The target was a protein from Chlamydiota that contains a PPM-type phosphatase domain. Its binding site lay where a helix runs beside a strand, a largely hydrophobic patch with charged residues around the rim.

Here is the target sequence: MKIGILRPQFLAFGLSDIGLTRPNNEDVWEALPEVGFFALADGMGGHQAGEIAAKETVAHLCNWAKKVRSRDPVELIIELKSAIEKTNQSIYRMGKSQNALNGMGTTLCCLFWTELGIVYAHVGDSRLYRLRDQKLELLTKDHSLLSKWLDTGELAQKCETPFPYKNVITRAVGTSPKANPEIAFSLPKPNDLYFLSTDGLTDVLSTDDMEKILNRSPNLEDACKRLIQKAKIKGSSDNITLLLIKQIEIHVFPEDLLRQQRDDGARSERVGSDAQRAERASG

And here is the starting design, an 89-residue minibinder: MSEEQKKRVMEAADLVEEALAKDPRQLRKFRRLKRRLRKAFAGDDEKDQVREHVMLLIVVYAMENGDIENLDEVEDFDLDELREKLRRR

A model of the two together, with the target as the first chain:
């Protein structure tokens, strides 16, 4: 008797664009589909210090993710918190030991697939969204003064002027002795699309804008390109980075490995190597 | 697991209780399941709190996906077996 085993596989596409006004790109993304770990970071600091903070943070977490053995969501929630704080301490010490790096830090948004669901974490105002049944939902809550101000509820509705501190974040990796990441667990459904983004995109595109583009795009690459282009048209003044991830179920048989997925409906069956390494401007 | 995530899980559980208000038997079963989860994971540390909330979220998710006819099955599940799968030691 032959037995097929369901085995998850990921389609992922990341794209990072320097944008219209910045002299360098301090955003970083990485996808490790073989372990189910995905991350992006928005670096901050003078000159190239933000790029160093973002790169080191994502690299440190990716190295951890390759070595972690557990797929138990409870253990991963605890271990991911520890890994982020260890990374924070490393960046914090590096910033204190070198004058050129003083005050450097980064946002972080990452997710890790477990056997029962998704563990995700963030620090700062980079975001995780989920598209489910054609509806785009924000899963994270920004660590920002704006977010704290909106938590008072009624005041935001009466203000005719923009909140003057909307880009001030309250948590970052590397800037303080503790990062205090927010960590959560979620259960995926078939055909979910997960969407990590820096604020260069989300500052100028509403959830509704992004939802329409995602629902009308034939594949992940087209969606990424359209989202970045729309943000540029809307006048984004920041680096623009996003990472789209879709899980695909496949059947695995004892004598060979077969994928059960809609090849005709999906554009790409693999993580694009160029997309994983892309820090280039669009085009 | 953040305090905000724990709060969201508890709020989702409250919504399930509200949805069950017209079915007192199922409401009592859900409340018993919540109490069993608390008792099974009543450790003093963060790991036990995380376990309780992860397990409760799984139950809420099953209910929200239209598995109301399976509420009795969830109650009859061996919580120790499911707990063991999540502990991974």

All the structures were computer-generated, and the effects on binding were predicted from them rather than measured.

At the start, the binder's third helix lay across V74, I77 and I78 on the target's helix, F185 on its strand, and L187 and K189 in the following loop. The binder's first helix met the same strand near E182. Each round was compared with the working design, meaning the best one so far.

## Round 1: Position 86

From what the model said, swapping L to I at position 86 likely had little effect on binding. In the binder's fourth helix, leucine had only grazed the target's V74 and L116, whereas isoleucine rested against L116. The two similar hydrophobic side chains seemed interchangeable here, and leucine stayed.

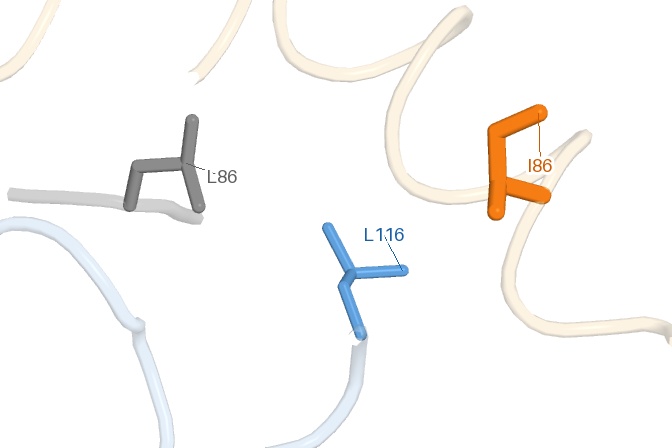
L to I at position 86 beside target L116, with the old side chain gray, the new one orange and the target blue. These views use one predicted model apiece and draw its polar contacts as dashes; the text counts only contacts that most of the models share.

## Round 2: Position 51

Swapping R to Y at position 51 made predicted binding weaker. Arginine, in the third helix, had lain against the target's V74, and with tyrosine the binder could not be placed reliably. Perhaps a flexible side chain fitted there better than a rigid ring. Arginine was kept.

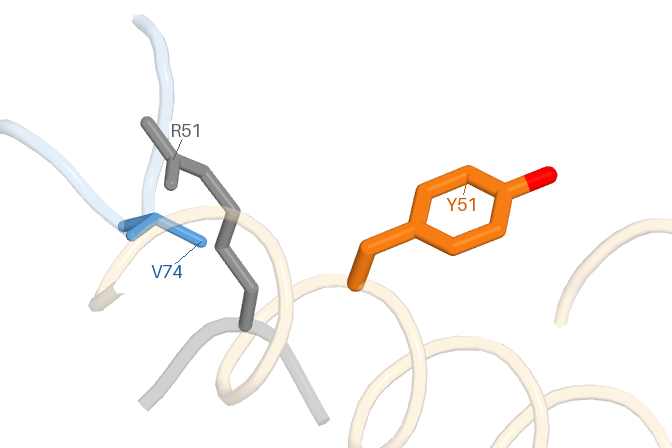
R to Y at position 51, overlaid on the earlier pose near target V74.

## Round 3: Positions 4, 8, 50 and 51

The modeling suggested that E to K at position 4, R to K at 8, V to F at 50 and R to Y at 51 together greatly loosened binding. In the first helix, E4 had sat near the target's like-charged E182, which binder R8 brushed. Binder V50 had nestled against target V74 and I77, where phenylalanine may have been too bulky. But no dependable pose emerged, and the set included the unfavorable tyrosine at 51, so the blame could not be divided. All four were dropped.

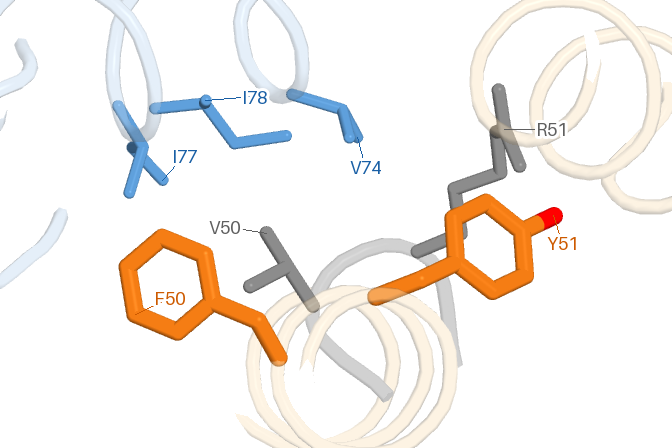
V to F at position 50 and R to Y at 51, with target V74, I77 and I78.

## Round 4: Positions 50, 51, 54 and 88

With V to L at position 50, R to H at 51, V to M at 54 and R to F at 88, the complex was predicted to be far looser than with the working design. The first three positions had all touched the target's V74, while binder R88 had just reached target E115. Longer side chains at 50 and 54 may have crowded the target's helix, though the new pose was too uncertain to tell. None was kept.

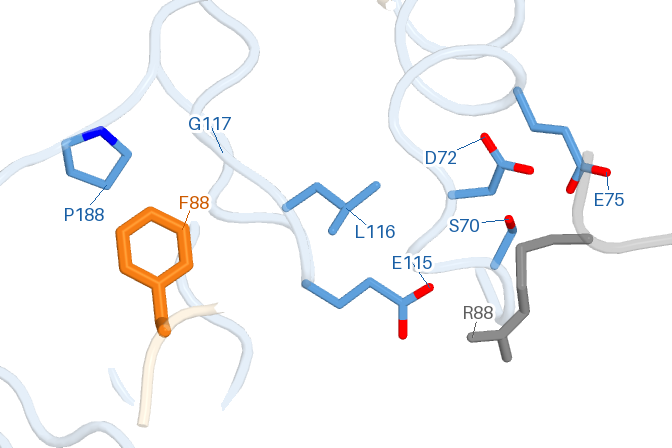
R to F at position 88, overlaid on the earlier pose near target D72, E115 and L116.

## Round 5: Positions 47 and 85

The variant with K to L at position 47 and K to E at 85 was expected to be much less able to bind. Binder K47 had leaned on the target's I78, and K85 had no lasting partner. Both swaps made the binder more negative, but without a trustworthy pose, the contacts did not explain so large a loss. Both lysines stayed.

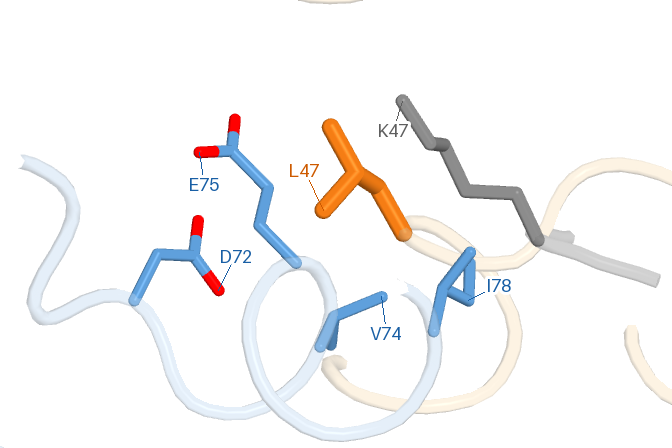
K to L at position 47, overlaid on the earlier pose near target D72, V74, E75 and I78.

## Round 6: Position 58

Under I to L at position 58, predicted affinity went down. Isoleucine, in the third helix, had pressed against the target's L187, and the leucine variant's placement was uncertain. These side chains are the same size, so the different branching presumably fitted less well. The swap was set aside.

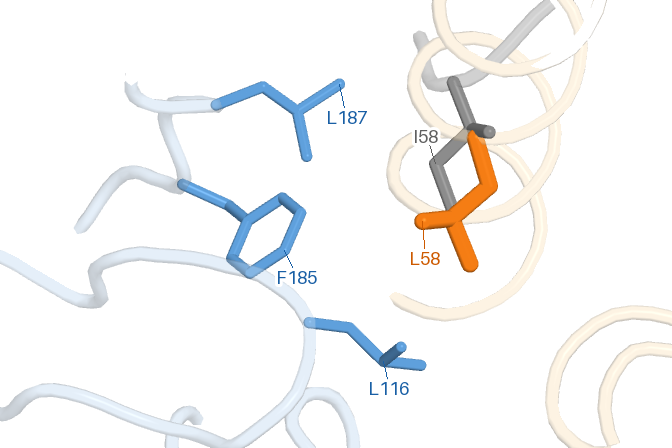
I to L at position 58, with target L116, F185 and L187.

## Round 7: Positions 4 and 61

According to the model, E to D at position 4 with Y to V at 61 likely diminished binding. Aspartate preserved the negative charge that had sat near the target's E182. Tyrosine had lain along target L187 and K189 and hydrogen-bonded to the backbone of P188, a bond valine's side chain cannot make. That was a plausible cause, but the swaps came together and gave no clear pose. Neither was kept.

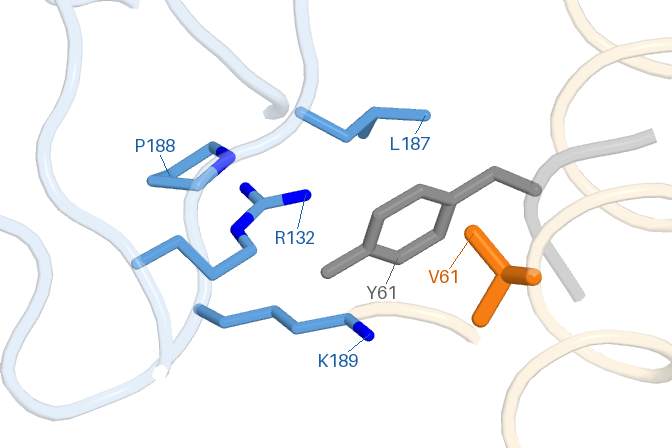
Y to V at position 61, overlaid on the earlier pose near target R132, L187, P188 and K189.

## Round 8: Position 53

Swapping H to Y at position 53 made predicted binding much stronger. Histidine, in the third helix, had made no consistent contact. Tyrosine settled against the target's A184 and F185 and hydrogen-bonded to the F185 backbone. Its longer reach and hydroxyl tip apparently suited a strand offering both hydrophobic surface and an available backbone group.

The binder also shifted. Its S2 let go of target E182 and I183, its Q5 bonded to the I183 backbone, and its E4 and R8 ended up near like charges, target D151 and K141 respectively. This became the working design.

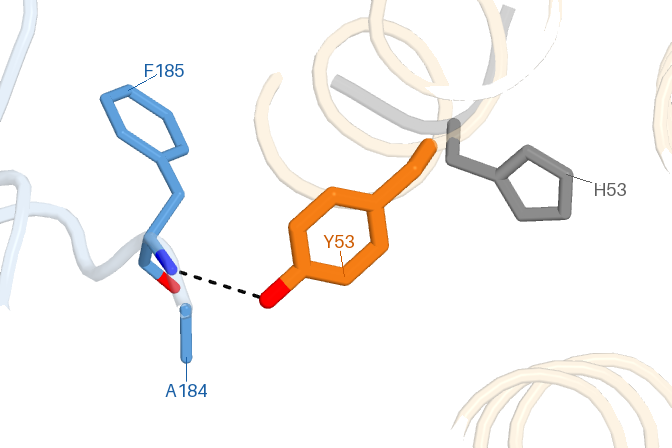
H to Y at position 53, with target A184 and F185.

## Round 9: Position 61

The modeling suggested that Y to I at position 61 sharply loosened binding. Tyrosine had engaged the target's loop from L187 to K189, and isoleucine left no reliable pose. Like valine, it is short, branched and nonpolar, so it probably lacked the reach and hydrogen bonding that suited this loop. Tyrosine remained.

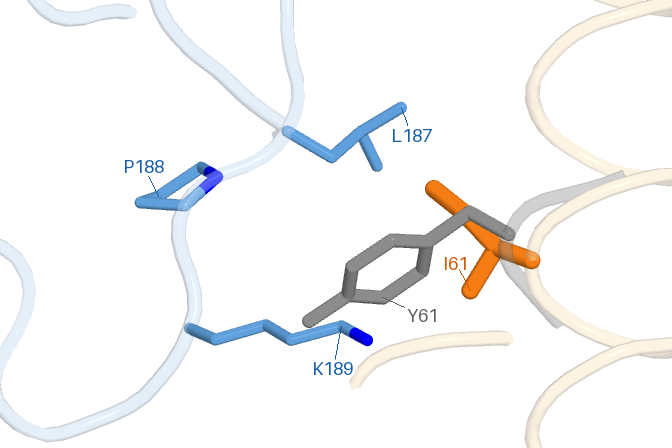
Y to I at position 61, overlaid on the earlier pose near target L187, P188 and K189.

## Round 10: Position 54

With V to W at position 54, the complex was predicted to be far looser. Valine had been tucked between the target's V74 and F185, in the middle of the site. The variant could not be positioned with confidence, and tryptophan was most likely too large for that space. Valine stayed.

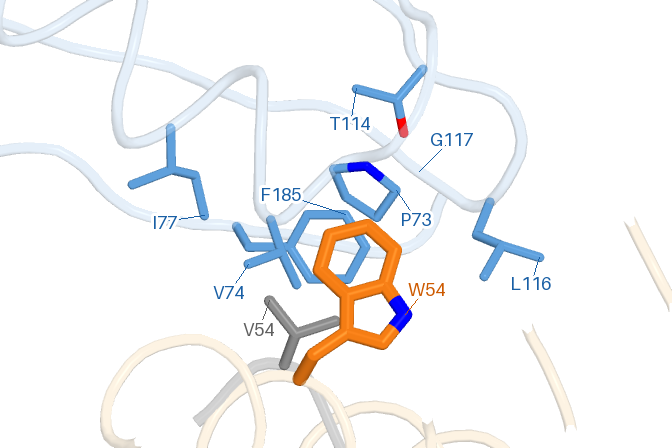
V to W at position 54, overlaid on the earlier pose among target P73, V74, I77 and F185.

## Round 11: Positions 53 and 89

The variant with Y to W at position 53 and R to L at 89 was expected to be better able to bind. Tryptophan gave up tyrosine's bond to the target's F185 but spanned I77 and A184, bridging helix and strand. Binder position 89 had no stable contact before or after, which made tryptophan the likelier contributor, though neither swap was tested alone.

As the pose moved, binder D67 met target M1 and binder R83 met target D72, while binder R51 and V54 eased off target V74. Both swaps were carried forward.

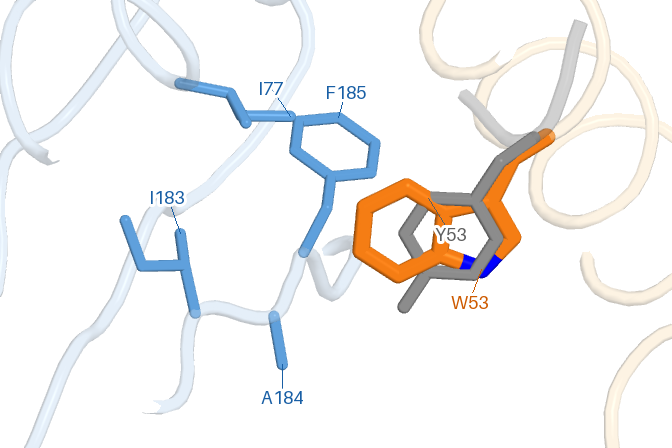
Y to W at position 53 in the new pose, with target I77, I183, A184 and F185.

## Round 12: Positions 4, 57, 61 and 62

Under E to G at position 4, L to I at 57, Y to R at 61 and A to S at 62, computed affinity fell steeply. Isoleucine still touched the target's F185, while glycine and serine had no regular partners. Arginine bonded to the backbone of target L187 but brought positive charge close to R132 and K189, so repulsion may have contributed. The binder also shifted, losing its contacts with target M1 and D72. The set was dropped.

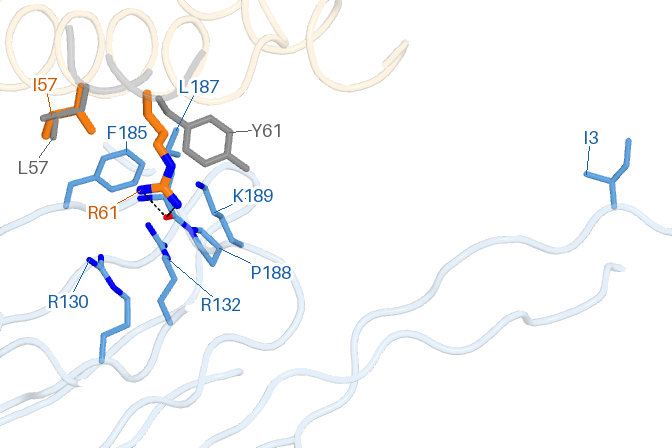
Y to R at position 61 and L to I at 57, with target R132, F185, L187 and K189.

## Round 13: Positions 4 and 55

From what the model said, E to A at position 4 with M to K at 55 likely diminished binding a great deal. Alanine removed a charge near the target's like-charged D151, and binder M55 had no steady partner, so the contacts offered no explanation. Lysine might have disturbed the binder's own fold, but there was no dependable pose to inspect. Neither swap was kept.

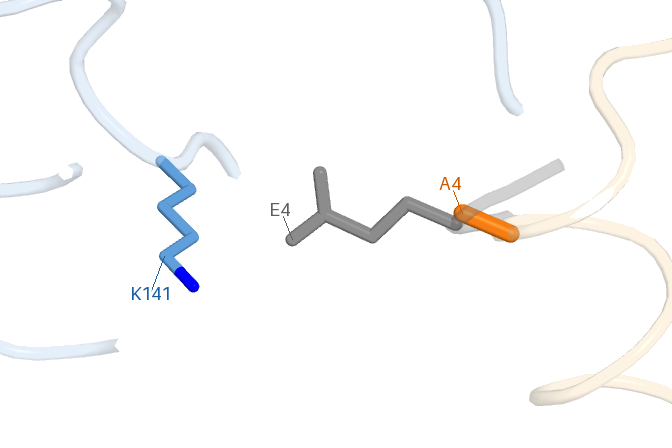
E to A at position 4, with target K141.

## Round 14: Positions 53, 57, 58 and 61

Together, W to Y at position 53, L to M at 57, I to G at 58 and Y to Q at 61 made predicted binding stronger. Tyrosine regained its bond to the target's F185 backbone. Glutamine lay against target S186 and L187, hydrogen-bonding to the serine and to the leucine's backbone. Methionine and glycine only skimmed target F185 and L187, where their predecessors had packed.

The pose shifted, returning binder R51 to target V74 and breaking the bond from binder N65 to target K189. Less bulk may have let the polar groups reach the strand, but no single swap could take the credit. This became the working design.

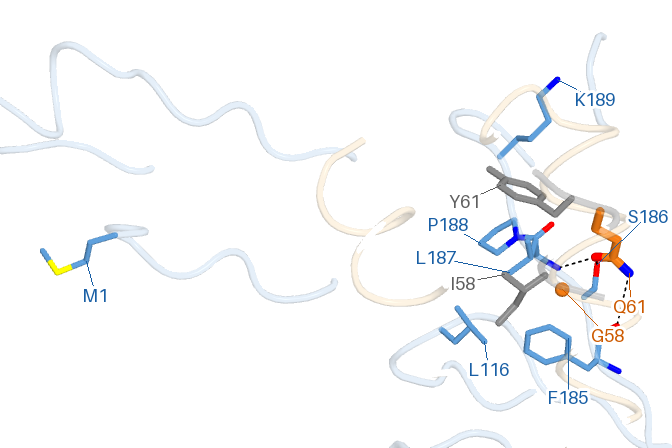
Y to Q at position 61 and I to G at 58, with target F185, S186, L187 and K189.

## Round 15: Positions 8 and 62

The modeled complex suggested that R to I at position 8 with A to M at 62 greatly loosened binding. Arginine, although close to the target's positive K141, had formed a salt bridge with E182. Isoleucine made no lasting contact, and binder Q5 also slipped off E182. Methionine pressed on target L187 more fully than alanine had, but that apparently could not compensate. Both swaps were dropped.

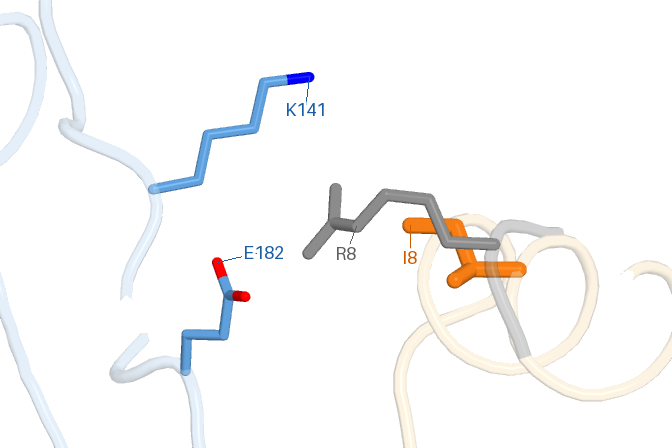
R to I at position 8, with target K141 and E182.

## What the target wanted

The best design overall came from round 14: MSEEQKKRVMEAADLVEEALAKDPRQLRKFRRLKRRLRKAFAGDDEKDQVREYVMLMGVVQAMENGDIENLDEVEDFDLDELREKLRRL

It carried H to Y at position 53, L to M at 57, I to G at 58, Y to Q at 61 and R to L at 89. It was predicted to bind far better than the start, with a confidently modeled interface.

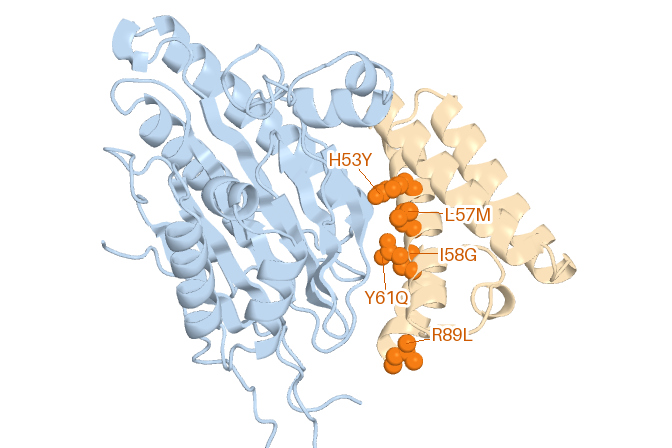
The final complex, with the target pale blue, the binder pale orange and side chains that differ from the start as orange spheres.

So what did the predictions favor? Against the target's helix, they favored compact valines at binder positions 50 and 54, flanked by the flexible K47 and R51, with E46 pairing with target K81. Toward the strand, they favored a large aromatic at binder position 53, in the best design a tyrosine bonded to the target's F185 backbone. Position 61 did best with an uncharged hydrogen-bonding side chain, either tyrosine or, alongside glycine at 58, glutamine. At the rim, the best design kept binder R8 paired with target E182.

The predictions argued against great bulk at 54, a ring at 51, leucine at 58 and short, branched hydrophobes at 61. Less certainly, since those swaps came in groups, they also disfavored enlarging 50, putting positive charge at 61 and giving up the salt bridge at 8.